Scientist: The target is the SKP1-like protein from Turnera subulata: MSTSSEKMITLLSSDGEEFVVEEAVAFQSQTIKHMIEDGCADQSIPLPNVPGRTLSKVVEYCKKHTSSDENKEPELMAWDVEFTKVDQDTLFDVLLASNFLDIKNLLDLVCQTVAVMIKEIHKTFHIKNDYTAEEEVRRENQWAFE

The starting minibinder is: DSLEEAMEELADVLKEKVEEFLKEDEDFPNVRLDVELVSNGGSYKFFLILTLEEKIGGKYTFNRIAFDLNGKTVKERKTVKIQ

Folding the sequences together gives this model.
């Protein structure tokens, strides 16, 4: 059942796509929350910097994080991992949107994902580094004198 | 020019939050992350530059990694080893 006793908010993407969500879902975004509290929600709320394909991903996240309440830490973390398994263009778009919309938990998730990507790239560069693979595996007792 | 400002703000956010997550990892004890925003005809790219530093004087700067989030490109890194 998608309907609830709560108010519905219409979001309008930069390319004209409409998204109707529960107010609780919209409140995941501090930017949208402030617009609702200022009385700007009588009609659609325009999001001029968020295209529909990106807004769809953002709404998906906000719905999941509004509705999850049982076993939420392990299962929600697993969901978040799957949610970030997108191409880099999509990840960047979500990063920009989460910052614009001030969705702190989504912004944190994307930044964590970037950190993981950096760790993986660092591991790859150490393997392919001209310098040597030895420096990647060198331990304290191997870092004697040069 | 509100897009450029948003991108500059995002670069600062990336630097702060990503660096914080990396520093929690024992494999990245002295990490610094620099985020370079490059503009080319209205297109924006982030280059994330990872620097691992351990000691100054016999400075040991280990890795510099750059990659382009917009272009799905992993850029070369420059490693400086100073004993």
């Amino acid at each position: 059942m998608s309907t609830s006793s709560e108010k519905m908010i219409t979001l309008l993407s930069s390319d004209g796509e409409e998204f109707v969500v529960e107010e609780a879902v919209a409140f995941q975004s501090q930017t949208i929350k402030h617009m609702i509290e200022d009385g700007c929600a009588d009609q659609s709320i325009p999001l001029p910097n968020v295209p529909g394909r990106t807004l769809s991903k953002v709404v998906e996240y906000c719905k999941k994080h509004t509705s999850s309440d049982e076993n939420k830490e392990p299962e929600l973390m697993a969901w978040d991992v799957e949610f970030t398994k997108v191409d880099q263009d999509t990840l960047f778009d979500v990063l920009l949107a989460s910052n614009f919309l001030d969705i702190k938990n989504l912004l944190d998730l994307v930044c964590q994902t970037v950190a993981v990507m950096i760790k993986e790239i660092h591991k790859t560069f150490h393997i392919k580094n001209d310098y040597t693979a030895e420096e990647e595996v060198r331990r304290e007792n191997q870092w004697a004198f040069e | 020019d509100s897009l450029e400002e948003a991108m500059e703000e995002l670069a600062d956010v990336l630097k702060e939050k990503v660096e914080e997550f990396l520093k929690e990892d024992e494999d990245f004890p002295n990490v610094r992350l620099d985020v370079e925003l490059v503009s080319n005809g209205g297109s924006y790219k982030f280059f994330l530059i990872l620097t691992l530093e351990e000691k100054i004087g016999g400075k040991y700067t280990f890795n510099r990694i750059a990659f382009d989030l917009n272009g799905k490109t992993v850029k070369e890194r420059k490693t400086v080893k100073i004993q």

All structures and binding effects here are computed, not measured.

The first mutant combines Asp25Ala and Leu69Gln in binder loops. Asp25 forms a salt bridge with target Lys119, and Leu69 grazes target Gln88 and Met117. What happens?

Colleague: The pair is predicted to be very damaging, and no reliable complex emerges. Losing the charge pair or the leucine's hydrophobic surface could be responsible. The start remains the running best.

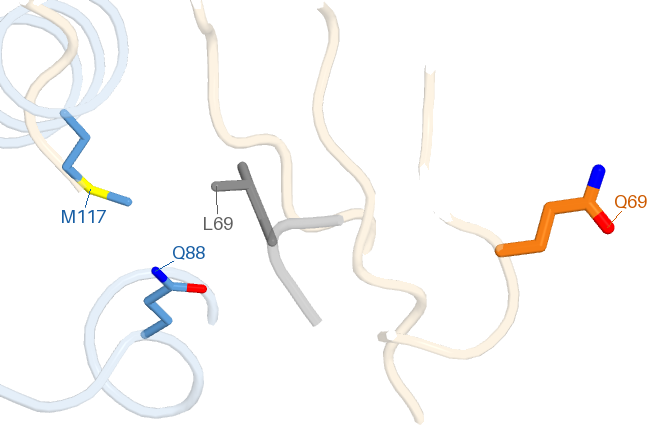
Leu69Gln is overlaid on the earlier pose, with the old side chain gray, the new one orange, and target Gln88 and Met117 blue. The close-ups each come from a single predicted structure, whose polar contacts are dashed; the text goes by what most predictions agree on, which may be fewer bonds.

Scientist: What about Phe21Ala with Tyr60Glu? Phe21, on the helix, rests against target Cys111 and Gln112; Tyr60, on strand 3, has no consistent contact.

Colleague: They are predicted to be tolerated, but aren't kept. Ala21 only brushes the target, the binder shifts, and its Met7 leaves target Phe92. The ring at 21 seems dispensable.

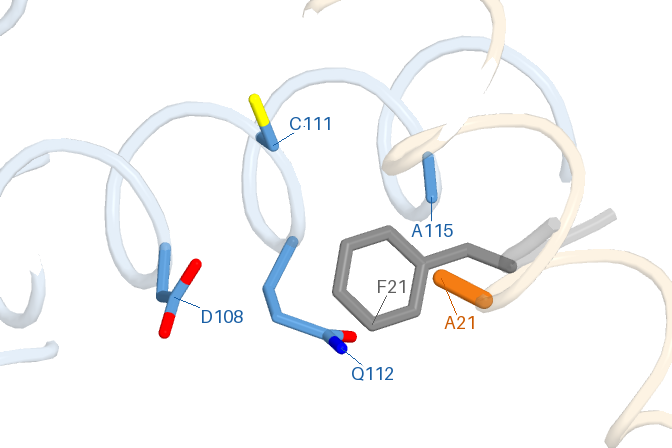
Phe21Ala is shown with target Asp108, Cys111, Gln112 and Ala115.

Scientist: Next come Leu22Glu, Lys72Asn and Arg77Ala. Helical Leu22 meets target Ala115, Ile118 and Lys119. On strand 4, Lys72 touches target Gln88, while Arg77 touches target His126 and hydrogen-bonds to the backbone of target Phe125.

Colleague: This mutant is predicted to diminish binding greatly and has no dependable placement. A charge beside target Ile118 is a plausible cause, though the other mutations may contribute.

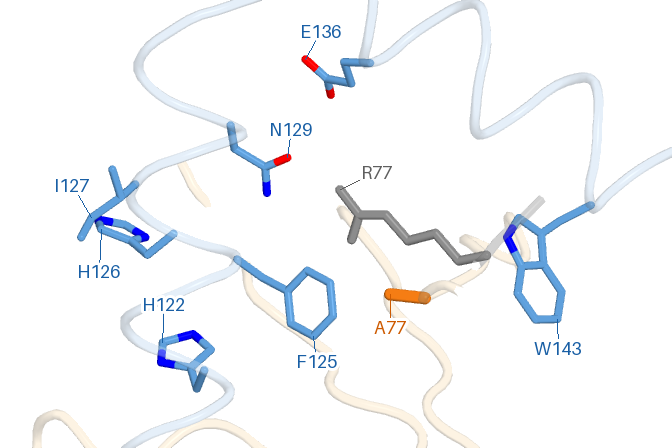
Arg77Ala appears near target Phe125 and His126.

Scientist: And Lys45Arg, Leu52Glu and Glu76Tyr, all on strands? Lys45 has no regular partner, Leu52 lies against target His122, and Glu76 skims target Phe125.

Colleague: Together they are predicted to be advantageous, and this becomes the running best. In a shifted pose, Glu52 hydrogen-bonds to target His122 and binder Lys78 reaches target Glu136; Arg45 and Tyr76 make no lasting contact. Histidine may prefer a polar partner, but no mutation is isolated.

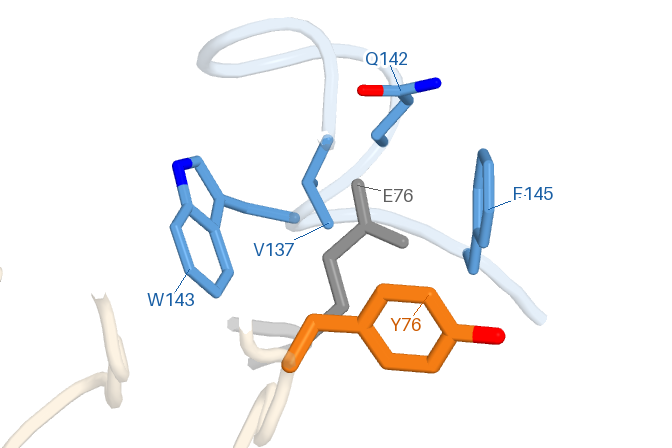
Glu76Tyr is shown near target Trp143 and Phe145, with the old binder overlaid on the new pose.

Scientist: How about Leu33Glu and Phe67Leu, on strands 1 and 3? Both original residues touch target Ile118, and Phe67 also meets target Ile121.

Colleague: They are predicted to be severely harmful, leaving no trustworthy complex. Adding charge and removing bulk probably spoils the fit to this hydrophobic patch.

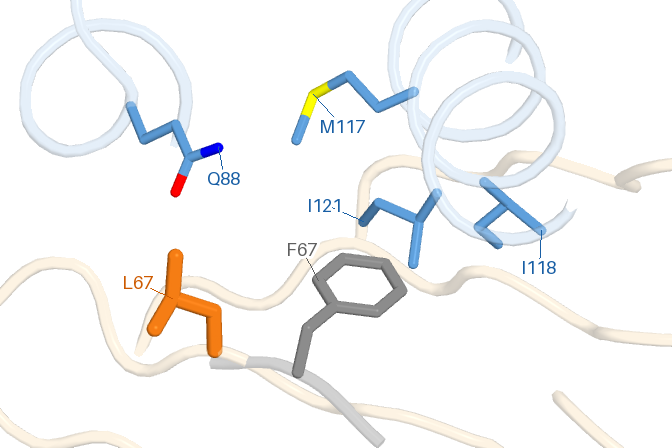
Phe67Leu is overlaid on the earlier pose beside target Met117, Ile118 and Ile121.

Scientist: On the helix, take Val18Ala and Leu22Asp. Val18 contacts target Cys111, Val114 and Ala115, and Leu22 covers target Ala115, Ile118 and Lys119.

Colleague: Predicted binding is sharply diminished, with no convincing arrangement. Both mutants with an acid at 22 fare badly, suggesting a need for nonpolar character, though neither changes that position alone.

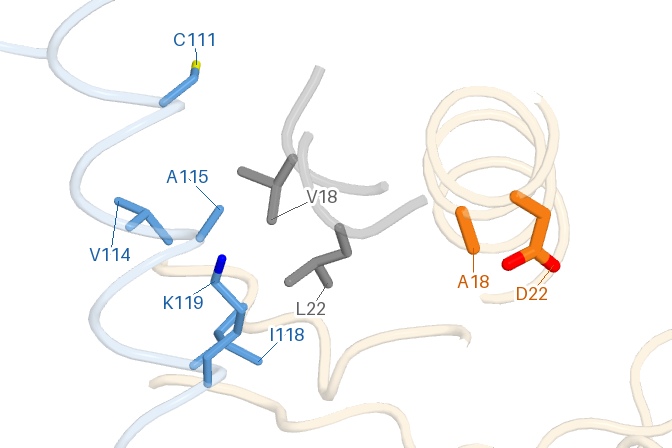
Val18Ala and Leu22Asp are overlaid on the earlier pose near target Cys111, Ala115 and Ile118.

Scientist: What of Phe21Leu and Phe67Ser? The first ring contacts target Cys111 and Gln112, the second target Ile118 and Ile121.

Colleague: That pair is predicted to be harmful. Leu21 meets target Gln112 and Ala115, but Ser67 hardly reaches target Ile121, and new contacts from binder Leu48 and Leu69 don't compensate. Since alanine is tolerated at 21, Phe67Ser is the likelier cause.

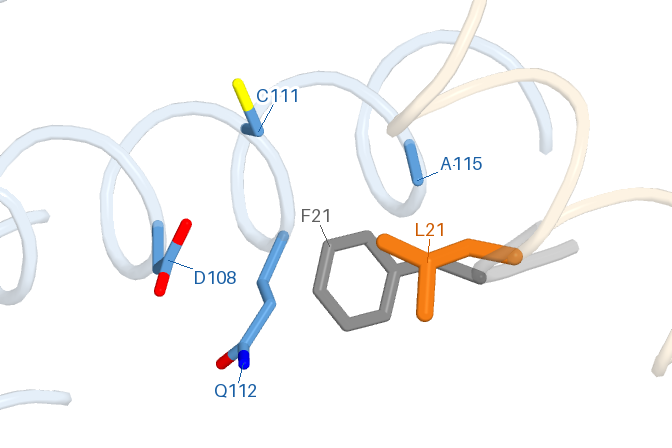
Phe21Leu is shown with target Cys111, Gln112 and Ala115.

Scientist: Consider Leu14Trp on the helix and Asn63Leu on strand 3. Leu14 touches target Leu95, and Asn63 currently touches target Ile127.

Colleague: The predicted effect is very damaging. Trp14 still meets target Leu95, Leu63 meets target Phe125, and binder Gly71 loses its backbone hydrogen bond to target Gln88. Tryptophan may be too bulky, but the contacts don't fully explain the drop.

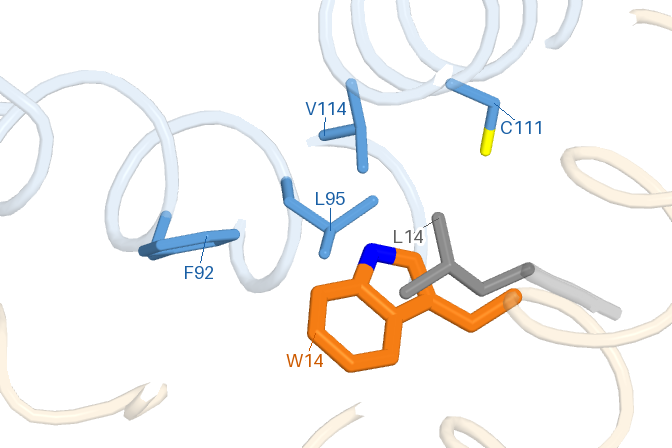
Leu14Trp appears among target Phe92, Leu95, Cys111 and Val114.

Scientist: And Glu36Ile with Lys81Met, at strand positions without stable target contacts?

Colleague: They are predicted to be harmless, and the running best stands. Neither new residue engages the target. Elsewhere, contacts gained with target Trp143 and Phe145 may offset those lost with target Gln88 and Glu136.

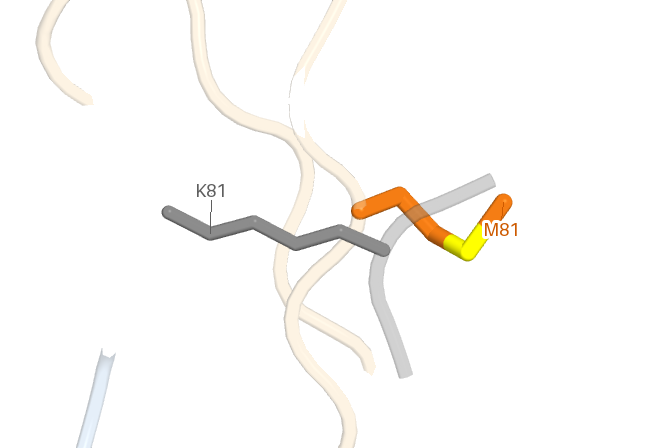
Lys81Met is shown with the old binder overlaid on the new pose and no target residue close enough to draw.

Scientist: What about Lys17Pro, Glu54Gln and Lys75Glu? Helical Lys17 lies along target Leu107 and Cys111 and forms a salt bridge with target Asp108. The other two, on strands, lack persistent contacts.

Colleague: This mutant is predicted to be highly damaging and cannot be placed reliably. Proline probably disrupts the helix, and it cannot form the salt bridge.

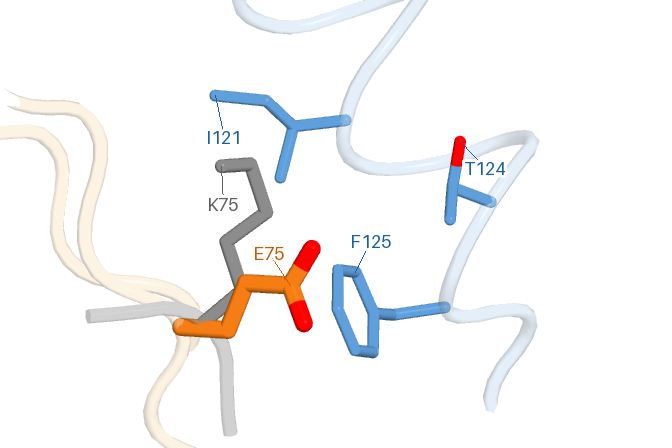
Lys75Glu is overlaid on the earlier pose near target Ile121, Thr124 and Phe125.

Scientist: Strand 4 now gets Val74Leu, Lys78Arg and Lys81Arg. Of these, only Lys78 consistently engages the target, through a salt bridge with its Glu136.

Colleague: The set is predicted to be tolerated, without being carried forward. Arg78 preserves the bridge and Leu74 makes only glancing contacts, so the chemistry probably changes too little to matter.

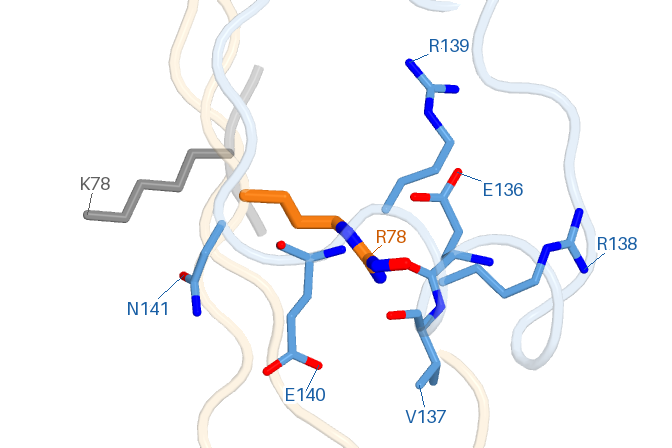
Lys78Arg is shown near target Glu136, with the old binder overlaid on the new pose.

Scientist: How do Ala6Met and Ala66Val fare? Ala6, on the helix, just brushes target Asn99; Ala66, on strand 3, touches target Trp143.

Colleague: They are predicted to boost binding and join the running best. Met6 reaches target Phe100, Val66 stays against target Trp143, and binder Glu52 gains a hydrogen bond to target His126. Larger nonpolar side chains may cover those aromatic rings better, though neither mutation can be credited alone.

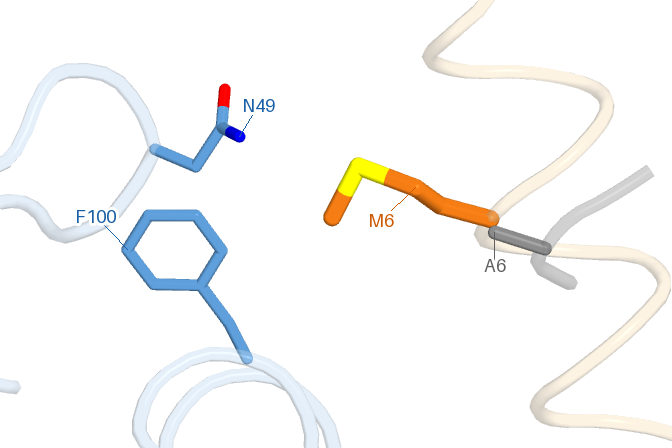
Ala6Met is shown with target Asn49 and Phe100.

Scientist: And Met7Ala with Ser43Arg? Helical Met7 rests on target Leu96, while Ser43, on strand 2, has no settled partner.

Colleague: Predicted binding is diminished. Neither replacement holds a target contact, so alanine's shorter reach is the likely reason.

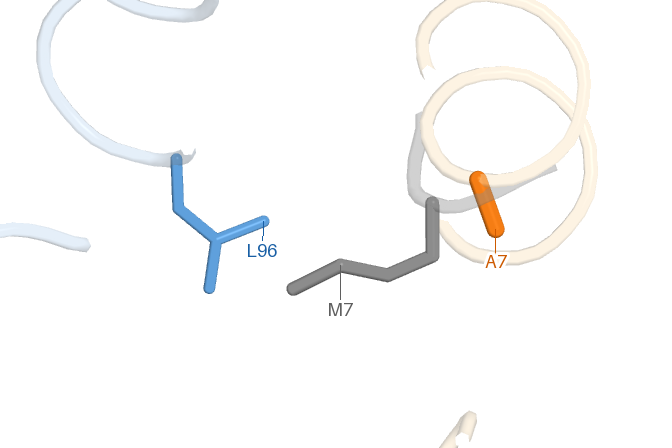
Met7Ala appears beside target Leu96.

Scientist: Next are Leu10Arg and Gly71Lys. Helical Leu10 contacts target Leu95, Leu96 and Asn99. Gly71, in a loop, makes a backbone hydrogen bond to target Gln88.

Colleague: The combination is predicted to be helpful and becomes the running best. Arg10 hydrogen-bonds to the side chain and backbone of target Asn99 and forms a salt bridge with target Asp102; Lys71 has no steady partner. The binder shifts, bringing its Met7 to target Phe100 and its Phe46 to target Leu96. Arginine's reach to the polar edge of this patch plausibly outweighs the lost packing.

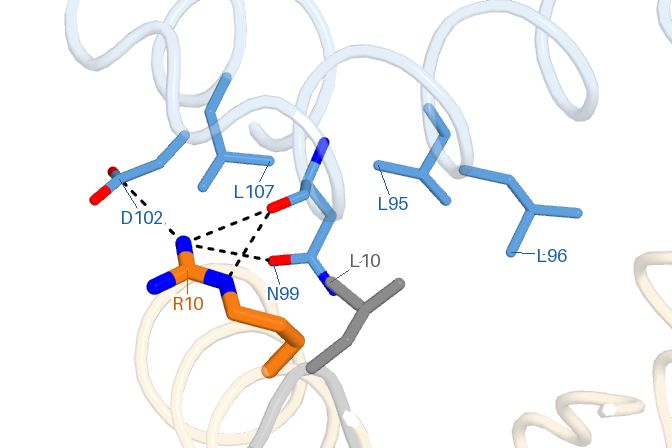
Leu10Arg is shown with target Leu95, Leu96, Asn99 and Asp102.

Scientist: What about Pro29Leu, Phe46Val and Arg64Trp? Loop residue Pro29 touches target His122. On the strands, Phe46 meets target Leu96 and Arg64 has no regular contact.

Colleague: They are predicted to be very harmful. Leu29 loses touch, Val46 meets target Phe92, and the binder moves, costing its Arg10 the backbone hydrogen bonds with target Asn99. The ring at 46 may help hold the pose, although any of the three could matter.

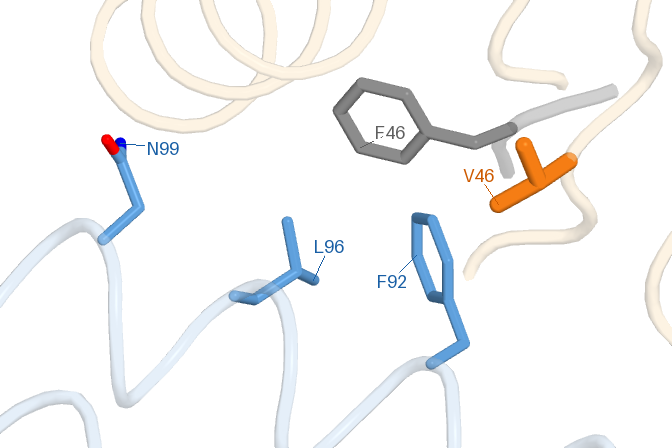
Phe46Val appears with target Phe92, Leu96 and Asn99.

Scientist: And Leu14Glu, Phe46Tyr and Arg64His? Leu14 and Phe46 contact target Leu95 and Leu96 respectively, while Arg64 remains unengaged.

Colleague: This mutant is predicted to diminish binding drastically, and no credible complex forms. Burying glutamate against target Leu95 is probably costly, and tyrosine's hydroxyl may add to that.

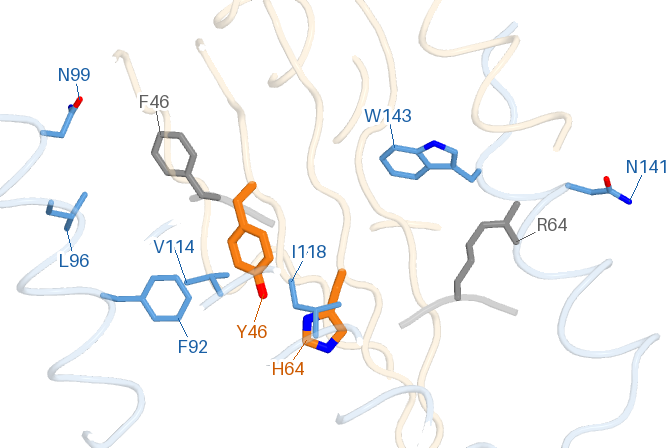
Phe46Tyr and Arg64His are shown with target residues including Phe92, Leu96 and Trp143.

Scientist: Which design is best overall?

Colleague: The one carrying Ala6Met, Leu10Arg, Lys45Arg, Leu52Glu, Ala66Val, Gly71Lys and Glu76Tyr. It is predicted to bind far better than the start, with a confidently modelled interface: DSLEEMMEERADVLKEKVEEFLKEDEDFPNVRLDVELVSNGGSYRFFLILTEEEKIGGKYTFNRIVFDLNKKTVKYRKTVKIQ

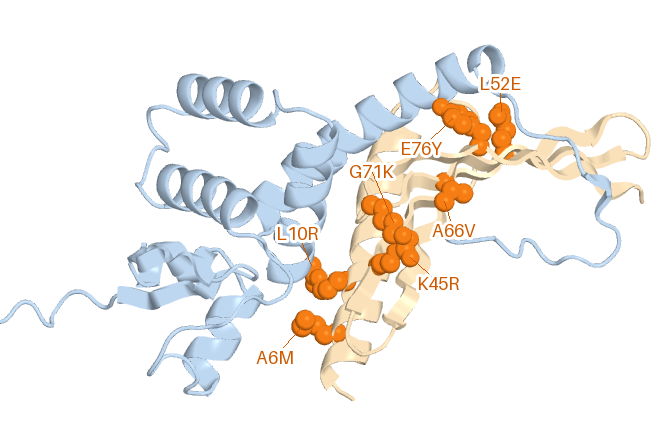
The whole final complex has the target pale blue, the binder pale orange, and side chains that differ from the start as orange spheres.

Scientist: So what does this target want from a binder?

Colleague: The predictions favor a hydrophobic center. On the binder's helix, Met6 and Met7 cover target Phe100, Leu14 meets target Leu95, Val18 meets target Cys111, and Leu22 meets target Ala115 and Ile118. From the strands, Phe46 covers target Leu96, while Leu50, Ile65 and Phe67 enclose target Ile118 and Ile121.

Around that center, they favor complementary polar residues: Arg10 for target Asn99 and Asp102, Lys17 for target Asp108, Asp25 for target Lys119, and Glu52 for target His122. Binder positions 21, 36, 60 and 81 appear permissive.

Because the mutations come in groups, individual roles remain inferences. Still, the predictions argue against acids at binder positions 14, 22 and 33, tryptophan at 14, proline within the helix, and smaller side chains at 7, 46 and 67.